Engineer: The target is a deazaflavin-dependent oxidoreductase of the nitroreductase family from Pseudonocardia, possibly a single domain: MAARKTGTPPRWLKPMNRVLMGVQRLGLGMKELPVLTVPGRRSGEPRYTPVSVLHLDGQRYLLVGYPGADWGRNARAAGRGTLSVGRTAEPVRLIELDAQAALPVLREWPVAFEQGAGMMRDAGVVEAVTPEAFEKIAGVCPVFRIEADPGPAGTDR

The starting design is a 63-residue minibinder: MKETLREKFMRAFRELAANVPRLAELRKSDSPEAKAEAARVRAEIFRLLVFIAVFDMPDDDDD

A model of the two together, with the target as the first chain:
């Protein structure tokens, strides 16, 4: 039986991964950039995406700033990934919030990440860089809570 | 002329690819001018990375 092809990753994926790894090696000289790694939902190839991590009330969150963004679809399908900050790599679970649970995260997002929120406004995803405008994308732009991955499932009894 | 989202993404990728080695080169110098330029390039790298994270293109091969 011939080997089964699981999918062909886009041609730009490998050059992008090399660039992102270069960014991580430089350390950027400020806080290290968080990078989320999840498998492509069909190809299985690791996808590296820079992310903003919101810290709110002792929890960590991600916002998919464009509803069709590929990393959001991959994160939803995988439900887990690796969060890399500087030299550390943390296995994580990605728990998608419902619209109601997402509201506090969405309200804080434009306050914490003004530049990225401005890009979302410029692209028409939100009307303004304000908490009120961001509430309107609840249930439209996925929001994930990041949790430490507790290890192999199903053996803890 | 209207640039598509895909064209904006590919441009951001190319700019990022150019700015990363530029930052590495600037960091070899101790001059105040190189340090100031490195700070500007670092800020631009962050802007480009935020853009890429927000507007990650659909992966046709994953459909």
């Amino acid at each position: 039986m011939a080997a089964r092809k699981t999918g062909t990753p886009p041609r730009w994926l490998k050059p992008m991964n090399r660039v992102l790894m270069g960014v991580q090696r430089l350390g950027l000289g400020m806080k290290e950039l968080p990078v989320l790694t999840v498998p492509g939902r069909r190809s299985g190839e690791p996808r590296y995406t820079p992310v903003s991590v919101l810290h709110l009330d002792g929890q960590r969150y991600l916002l998919v700033g464009y509803p069709g963004a590929d990393w959001g679809r991959n994160a939803r399908a995988a439900g887990r990934g690796t969060l890399s900050v500087g030299r550390t790599a943390e296995p994580v679970r990605l728990i998608e919030l419902d619209a109601q649970a997402a509201l506090p995260v969405l309200r804080e997002w434009p306050v914490a990440f003004e530049q990225g929120a401005g890009m979302m406004r410029d692209a028409g995803v939100v009307e303004a860089v304000t908490p009120e405008a961001f509430e309107k994308i609840a249930g439209v732009c996925p929001v994930f809570r990041i949790e430490a991955d507790p290890g192999p499932a199903g053996t803890d009894r | 002329m209207k640039e598509t989202l895909r064209e904006k993404f590919m441009r951001a990728f190319r700019e990022l690819a150019a700015n990363v080695p530029r930052l590495a080169e600037l960091r070899k110098s101790d001059s105040p001018e190189a340090k100031a330029e490195a700070a500007r390039v670092r800020a631009e790298i962050f802007r480009l990375l935020v853009f890429i994270a927000v507007f990650d293109m659909p992966d046709d091969d994953d459909d």

Where do they meet?

Analyst: The binder's first helix lies along target W12, M16, V19 and L26. Its second meets target L28, L33, P50 and M119, and an acidic tail passes target R47, D70 and W71. All structures and binding outcomes here are model predictions, not measurements.

Engineer: Each step mutates the binder and is compared with the parent sequence, the best design so far. What does V50I do?

Analyst: It ranks about the same, so the parent stays. In the second helix, isoleucine keeps valine's contact with target M119 and reaches Q115, while binder F9 loses target M16. The extra methyl group seems tolerated.

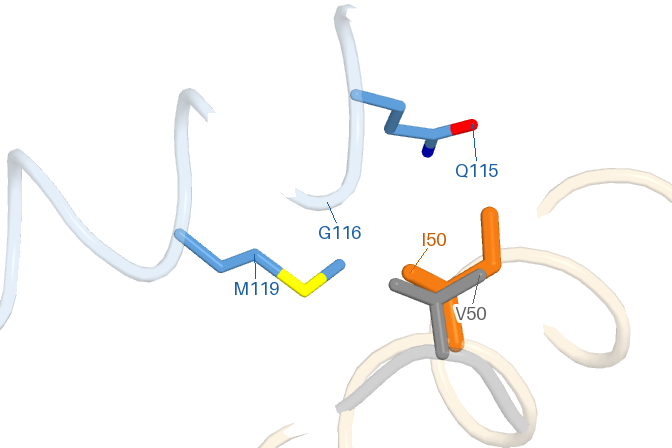
V50I near target Q115, G116 and M119, with the old side chain gray, the new one orange and target residues blue. The close-ups each come from a single predicted structure, whose polar contacts are dashed; a bond that most other predictions lack is treated as absent in the text.

Engineer: And L23P with I52L?

Analyst: The pair ranks worse. Binder L23 rests against target L26, and binder I52 against target M16 and P50, but the variant cannot be placed reliably. Proline may disrupt the first helix, though the change in branching at 52 could also matter.

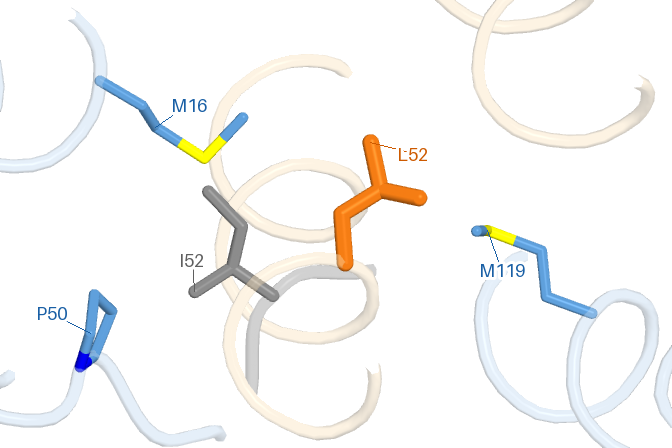
I52L with target M16, P50 and M119.

Engineer: What about D61G and D62E?

Analyst: They give a predicted loss. These tail aspartates only graze the target, D61 at T8 and P9, and D62 at R42. The variant's position is uncertain, and such faint contacts don't explain the result.

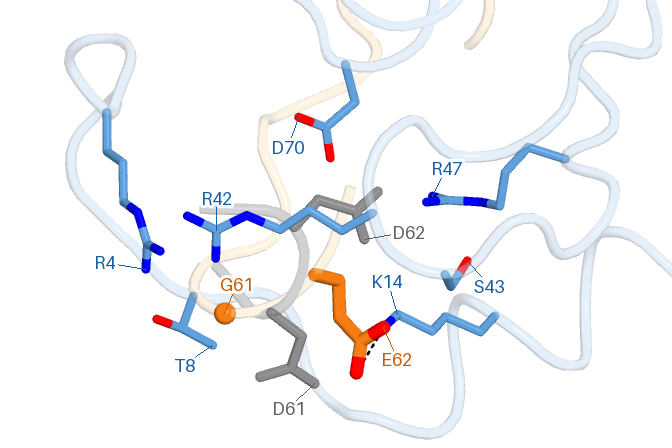
D61G and D62E near target K14, R42 and R47.

Engineer: How do A53I and D59V fare?

Analyst: The calculation disfavors them and finds no dependable binding mode. Binder A53 sits against target P50, its backbone hydrogen-bonded to target W71, so isoleucine may crowd it. In the tail, valine cannot replace D59's salt bridge to target R47.

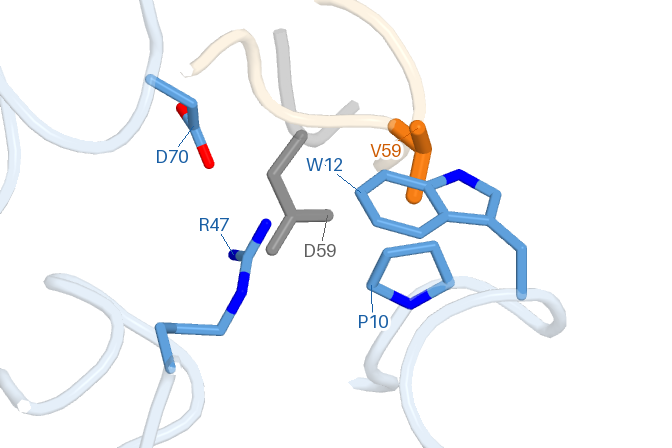
D59V laid onto the earlier design's pose, near target P10, R47 and D70.

Engineer: Suppose the mutations are E15R and I52A.

Analyst: That variant underperforms in silico, with no clear placement. E15, in the binder's first helix, has no lasting target contact. Alanine at 52 would give up much of the nonpolar surface meeting target M16 and P50, a plausible but unisolated cause.

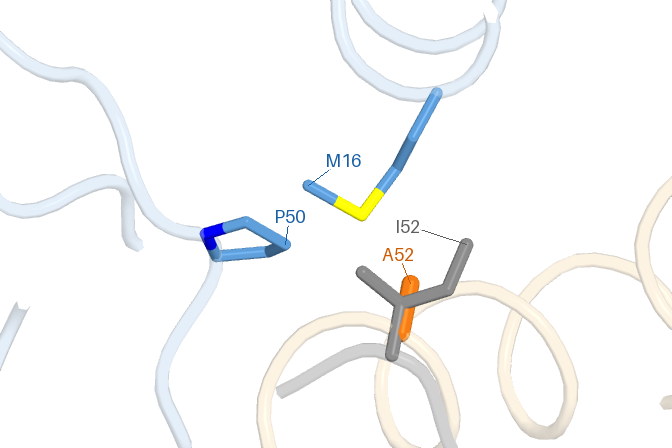
I52A with target M16 and P50.

Engineer: What happens with V50K and P58K?

Analyst: The modelled interaction gets weaker and the pose becomes uncertain. Binder V50 touches target M119, a nonpolar neighbor that may suit a charge poorly. The tail's P58 only skims target G68 and D70, but replacing it also loosens the backbone.

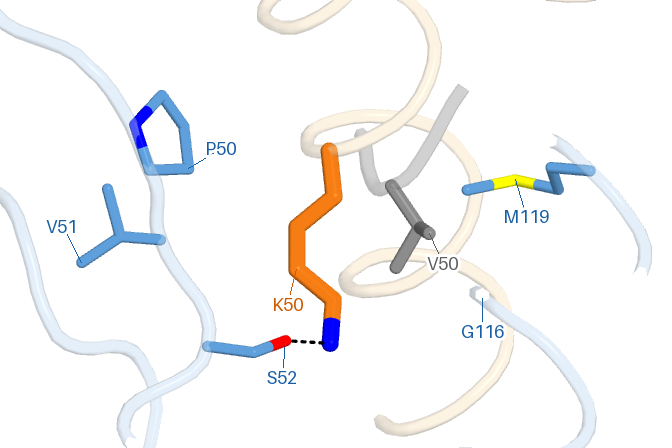
V50K near target P50, G116 and M119.

Engineer: And V20N with D59W?

Analyst: They rank worse, without a trustworthy pose. Binder V20 brushes target V19, G22, V23 and L26, a nonpolar patch offering asparagine little. Tryptophan at 59 again removes the salt bridge to target R47, though neither mutation is tested alone.

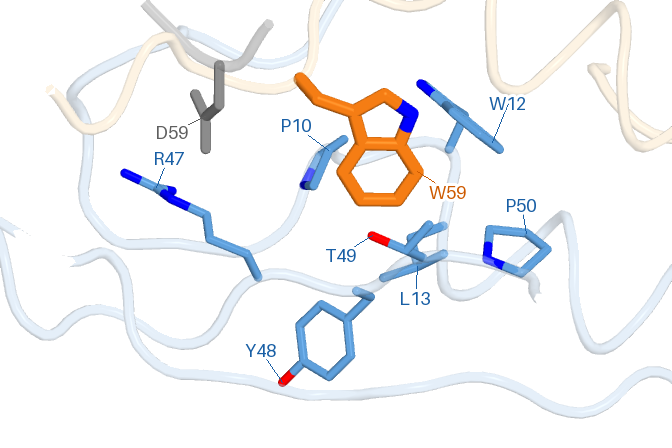
D59W near target P10, W12 and R47.

Engineer: What comes of R6V and F9M?

Analyst: A predicted loss, with the binder's placement unresolved. In the first helix, R6 makes no persistent target contact, while F9 lies against target W12 and M16. Flexible methionine may fit there less well than a flat ring, and valine is a poorer helix former than arginine.

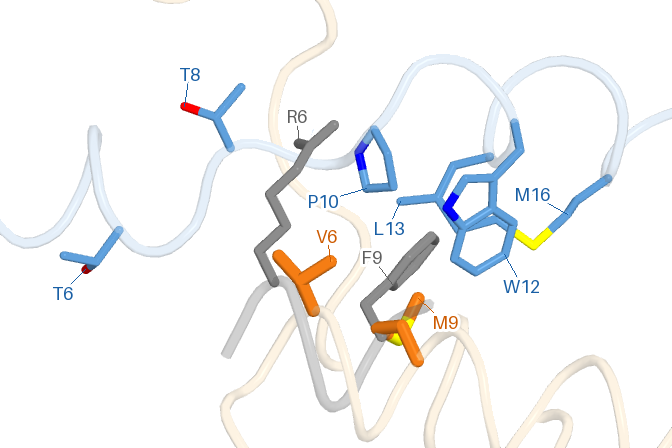
R6V and F9M near target W12, L13 and M16.

Engineer: How about R6M with F51L?

Analyst: This pair is disfavored by the calculation and has no reliable pose. Binder F51, in the second helix, touches target M119. Aromatic rings pair well with methionine, so leucine may be a poor substitute, but R6M clouds the attribution.

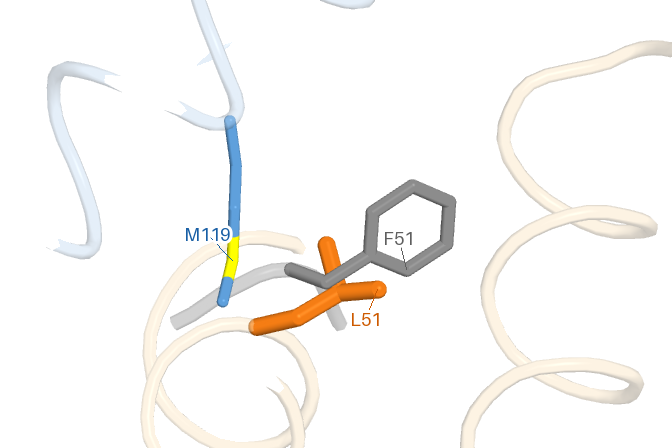
F51L beside target M119.

Engineer: And F46M alone?

Analyst: The ranking is essentially unchanged, so the starting design remains the parent. This second-helix position trades contact with target L33 for target M30. One nonpolar contact apparently serves about as well as the other.

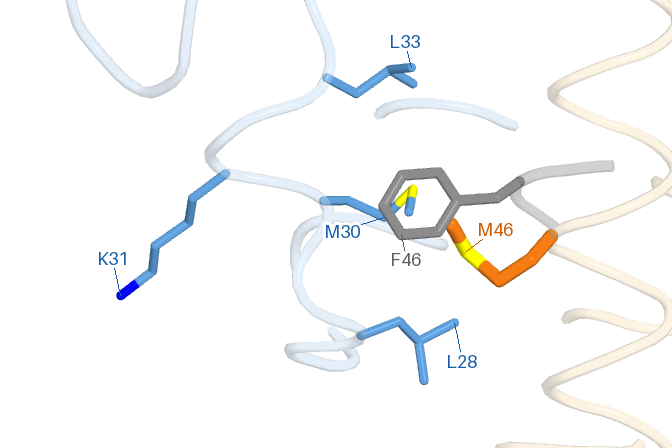
F46M near target L28, M30 and L33.

Engineer: What do L5A and R27F do?

Analyst: They underperform in silico, leaving the pose in doubt. In the first helix, L5 touches target Y66 and R27 hydrogen-bonds to the backbone of target L26. Alanine has less reach and phenylalanine's ring cannot donate that bond, so either could be responsible.

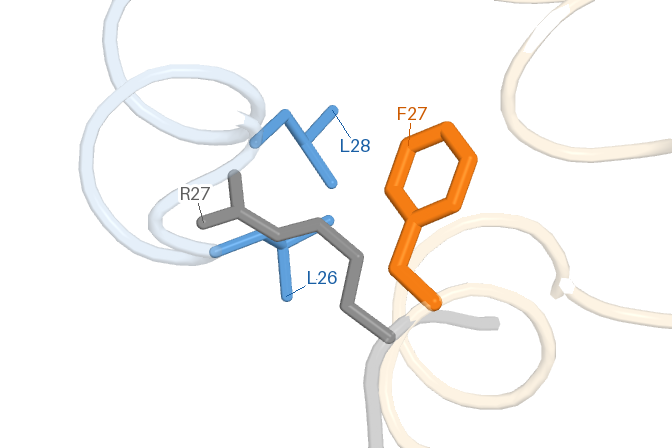
R27F with target L26 and L28.

Engineer: And M10E with V54I?

Analyst: They bring a large predicted gain, and this becomes the parent sequence. At the end of the second helix, I54 keeps valine's contact with target G65 and adds G116, M119 and M120, although the backbone hydrogen bond with target Y66 goes. Binder M10 grazed target W12, and E10 has no stable contact. Binder F9 and F46 lose target M16 and L33, respectively. Better filling of the methionine-lined patch is a likely explanation, but V54I is not isolated.

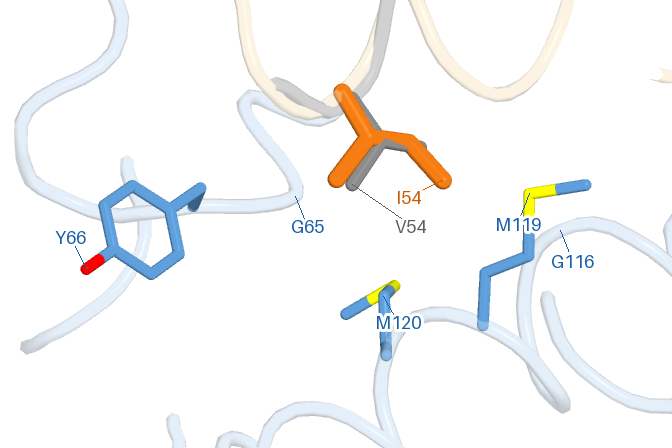
V54I among target G65, Y66, G116, M119 and M120.

Engineer: What about L48N and D62E?

Analyst: The variant ranks worse. Position 48 has no regular target contact either way. Binder E62 keeps a backbone hydrogen bond to target R41, adds bonds to target R42 and S43, and forms a salt bridge with target R47. Those gains don't explain the loss; asparagine may destabilize the second helix.

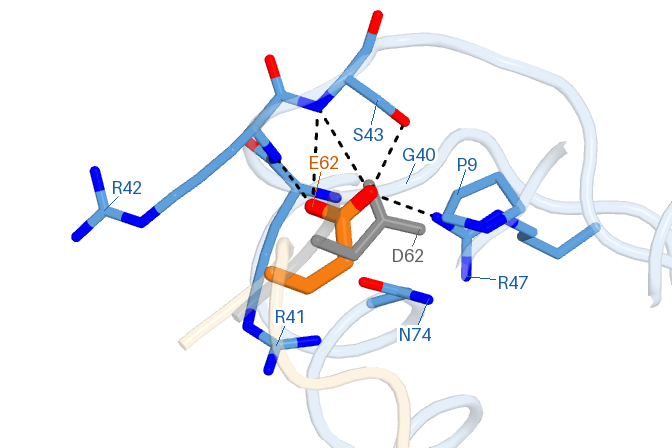
D62E near target R41, R42, S43 and R47.

Engineer: How do I45Y and F55W compare?

Analyst: The modelled interaction gets far weaker, with no convincing pose. Binder I45 meets target L28, and binder F55, just past the second helix, nestles against target Y66, M119 and A123. Both replacements are larger and add a polar group, which these contacts may not accommodate.

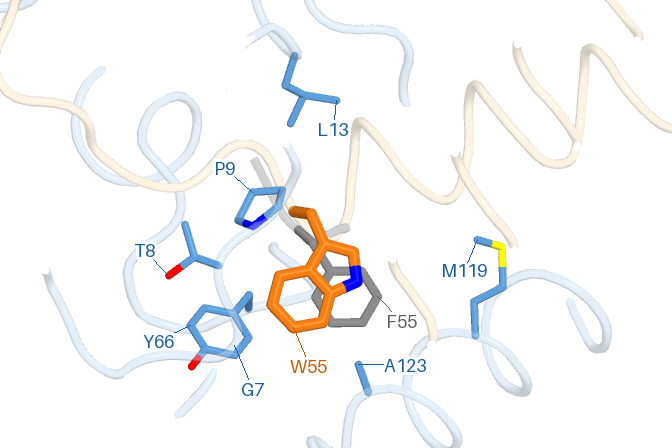
F55W near target Y66, M119 and A123.

Engineer: What does F51L do alone?

Analyst: It causes a large predicted loss, and the binder can no longer be placed with confidence. Here the mutation is isolated: leucine cannot stand in for phenylalanine in this parent, probably because the ring's contact with target M119 matters.

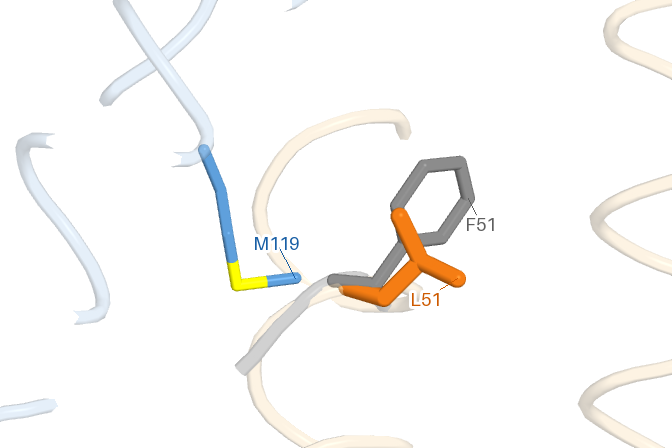
F51L with target M119.

Engineer: And V50I together with A53G?

Analyst: That outperforms the parent in silico, and both mutations carry forward. Binder I50 still touches target M119. Binder G53 gives up target P50 but keeps the backbone hydrogen bond to target W71, while binder F46 loses target Q115. Glycine may let the helix settle closer. V50I alone was neutral, but in a different parent, so the credit remains uncertain.

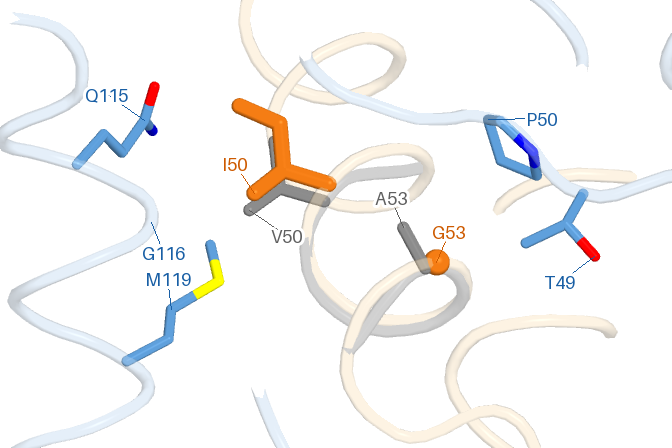
V50I and A53G near target P50, Q115 and M119.

Engineer: What about L49H and F55Y?

Analyst: They rank far worse. Binder H49 keeps target L33 and P50 and bonds to the backbone of target P34, but loses target V23. Binder Y55 keeps target A123 and bonds to the backbone of target M119, but loses the nonpolar contacts with M119 and Y66. Binder D59 gains a backbone bond to target D70, yet binder I52 loses target M16, and binder G53 and D56 lose backbone bonds to target W71 and D70, respectively. The new polar bonds seem poor compensation for the disturbed fit.

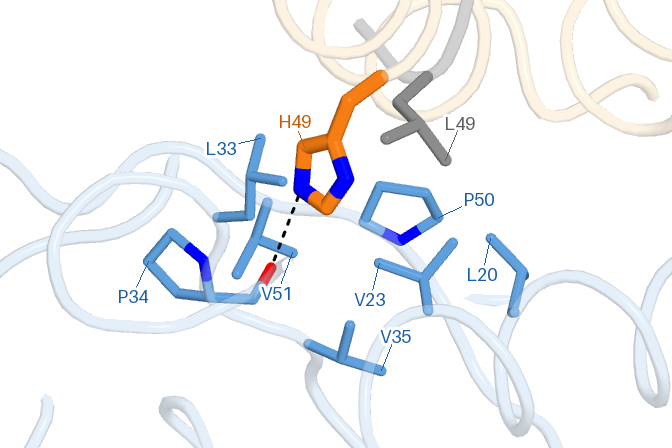
L49H near target V23, L33, P34 and P50.

Engineer: And M57L?

Analyst: The calculation favors it, and it becomes the parent. In the tail, M57 only skimmed target R47, Y66 and D70. Leucine sits against Y66, and its backbone hydrogen-bonds to target K14. That lysine also gains contacts with binder F9 and F13 and a salt bridge with binder D56, though binder L49 loses target P50. The less flexible leucine may help seat the tail.

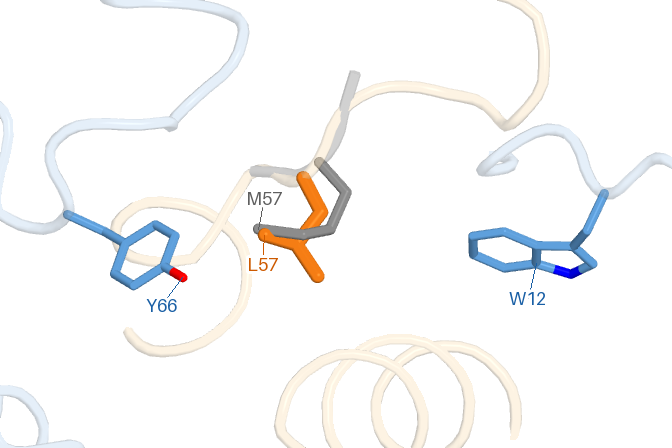
M57L with target W12 and Y66.

Engineer: Which design is best overall?

Analyst: The one carrying M10E, V50I, A53G, V54I and M57L, which ranks far better than the start and has a confidently predicted interface: MKETLREKFERAFRELAANVPRLAELRKSDSPEAKAEAARVRAEIFRLLIFIGIFDLPDDDDD

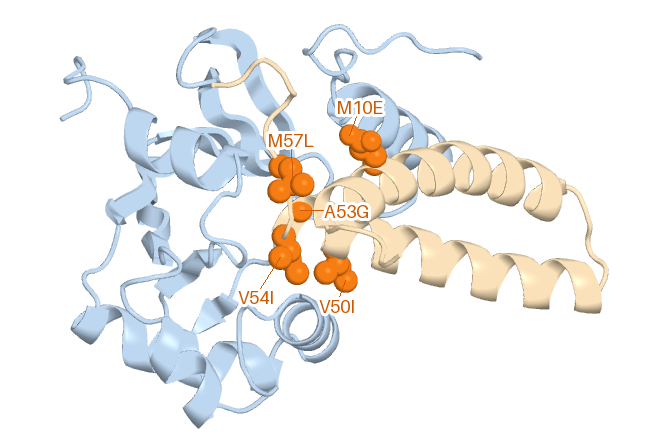
The final complex, with the target pale blue, the binder pale orange and side chains differing from the start as orange spheres.

Engineer: So what does this target want from a binder?

Analyst: The predictions favor a nonpolar cluster around target M119: phenylalanine at binder 51, valine or isoleucine at 50, isoleucine at 54 and phenylalanine at 55. They also favor leucine at 57 against target Y66, and a small residue at 53, whose backbone bonds to target W71. Binder F9, F13, L23, I45, L49 and I52 cover the neighboring nonpolar surface, while 46 accepts phenylalanine or methionine. In the tail, binder D56 pairs with target K14 and binder D59 with target R47.

The clearest thing to avoid is leucine at 51. Evidence from paired mutations also argues against proline at 23, bulk at 53, replacing I52 or D59, and polar or charged groups at 49, 50 and 55. Extra hydrogen bonds alone do not ensure a predicted gain.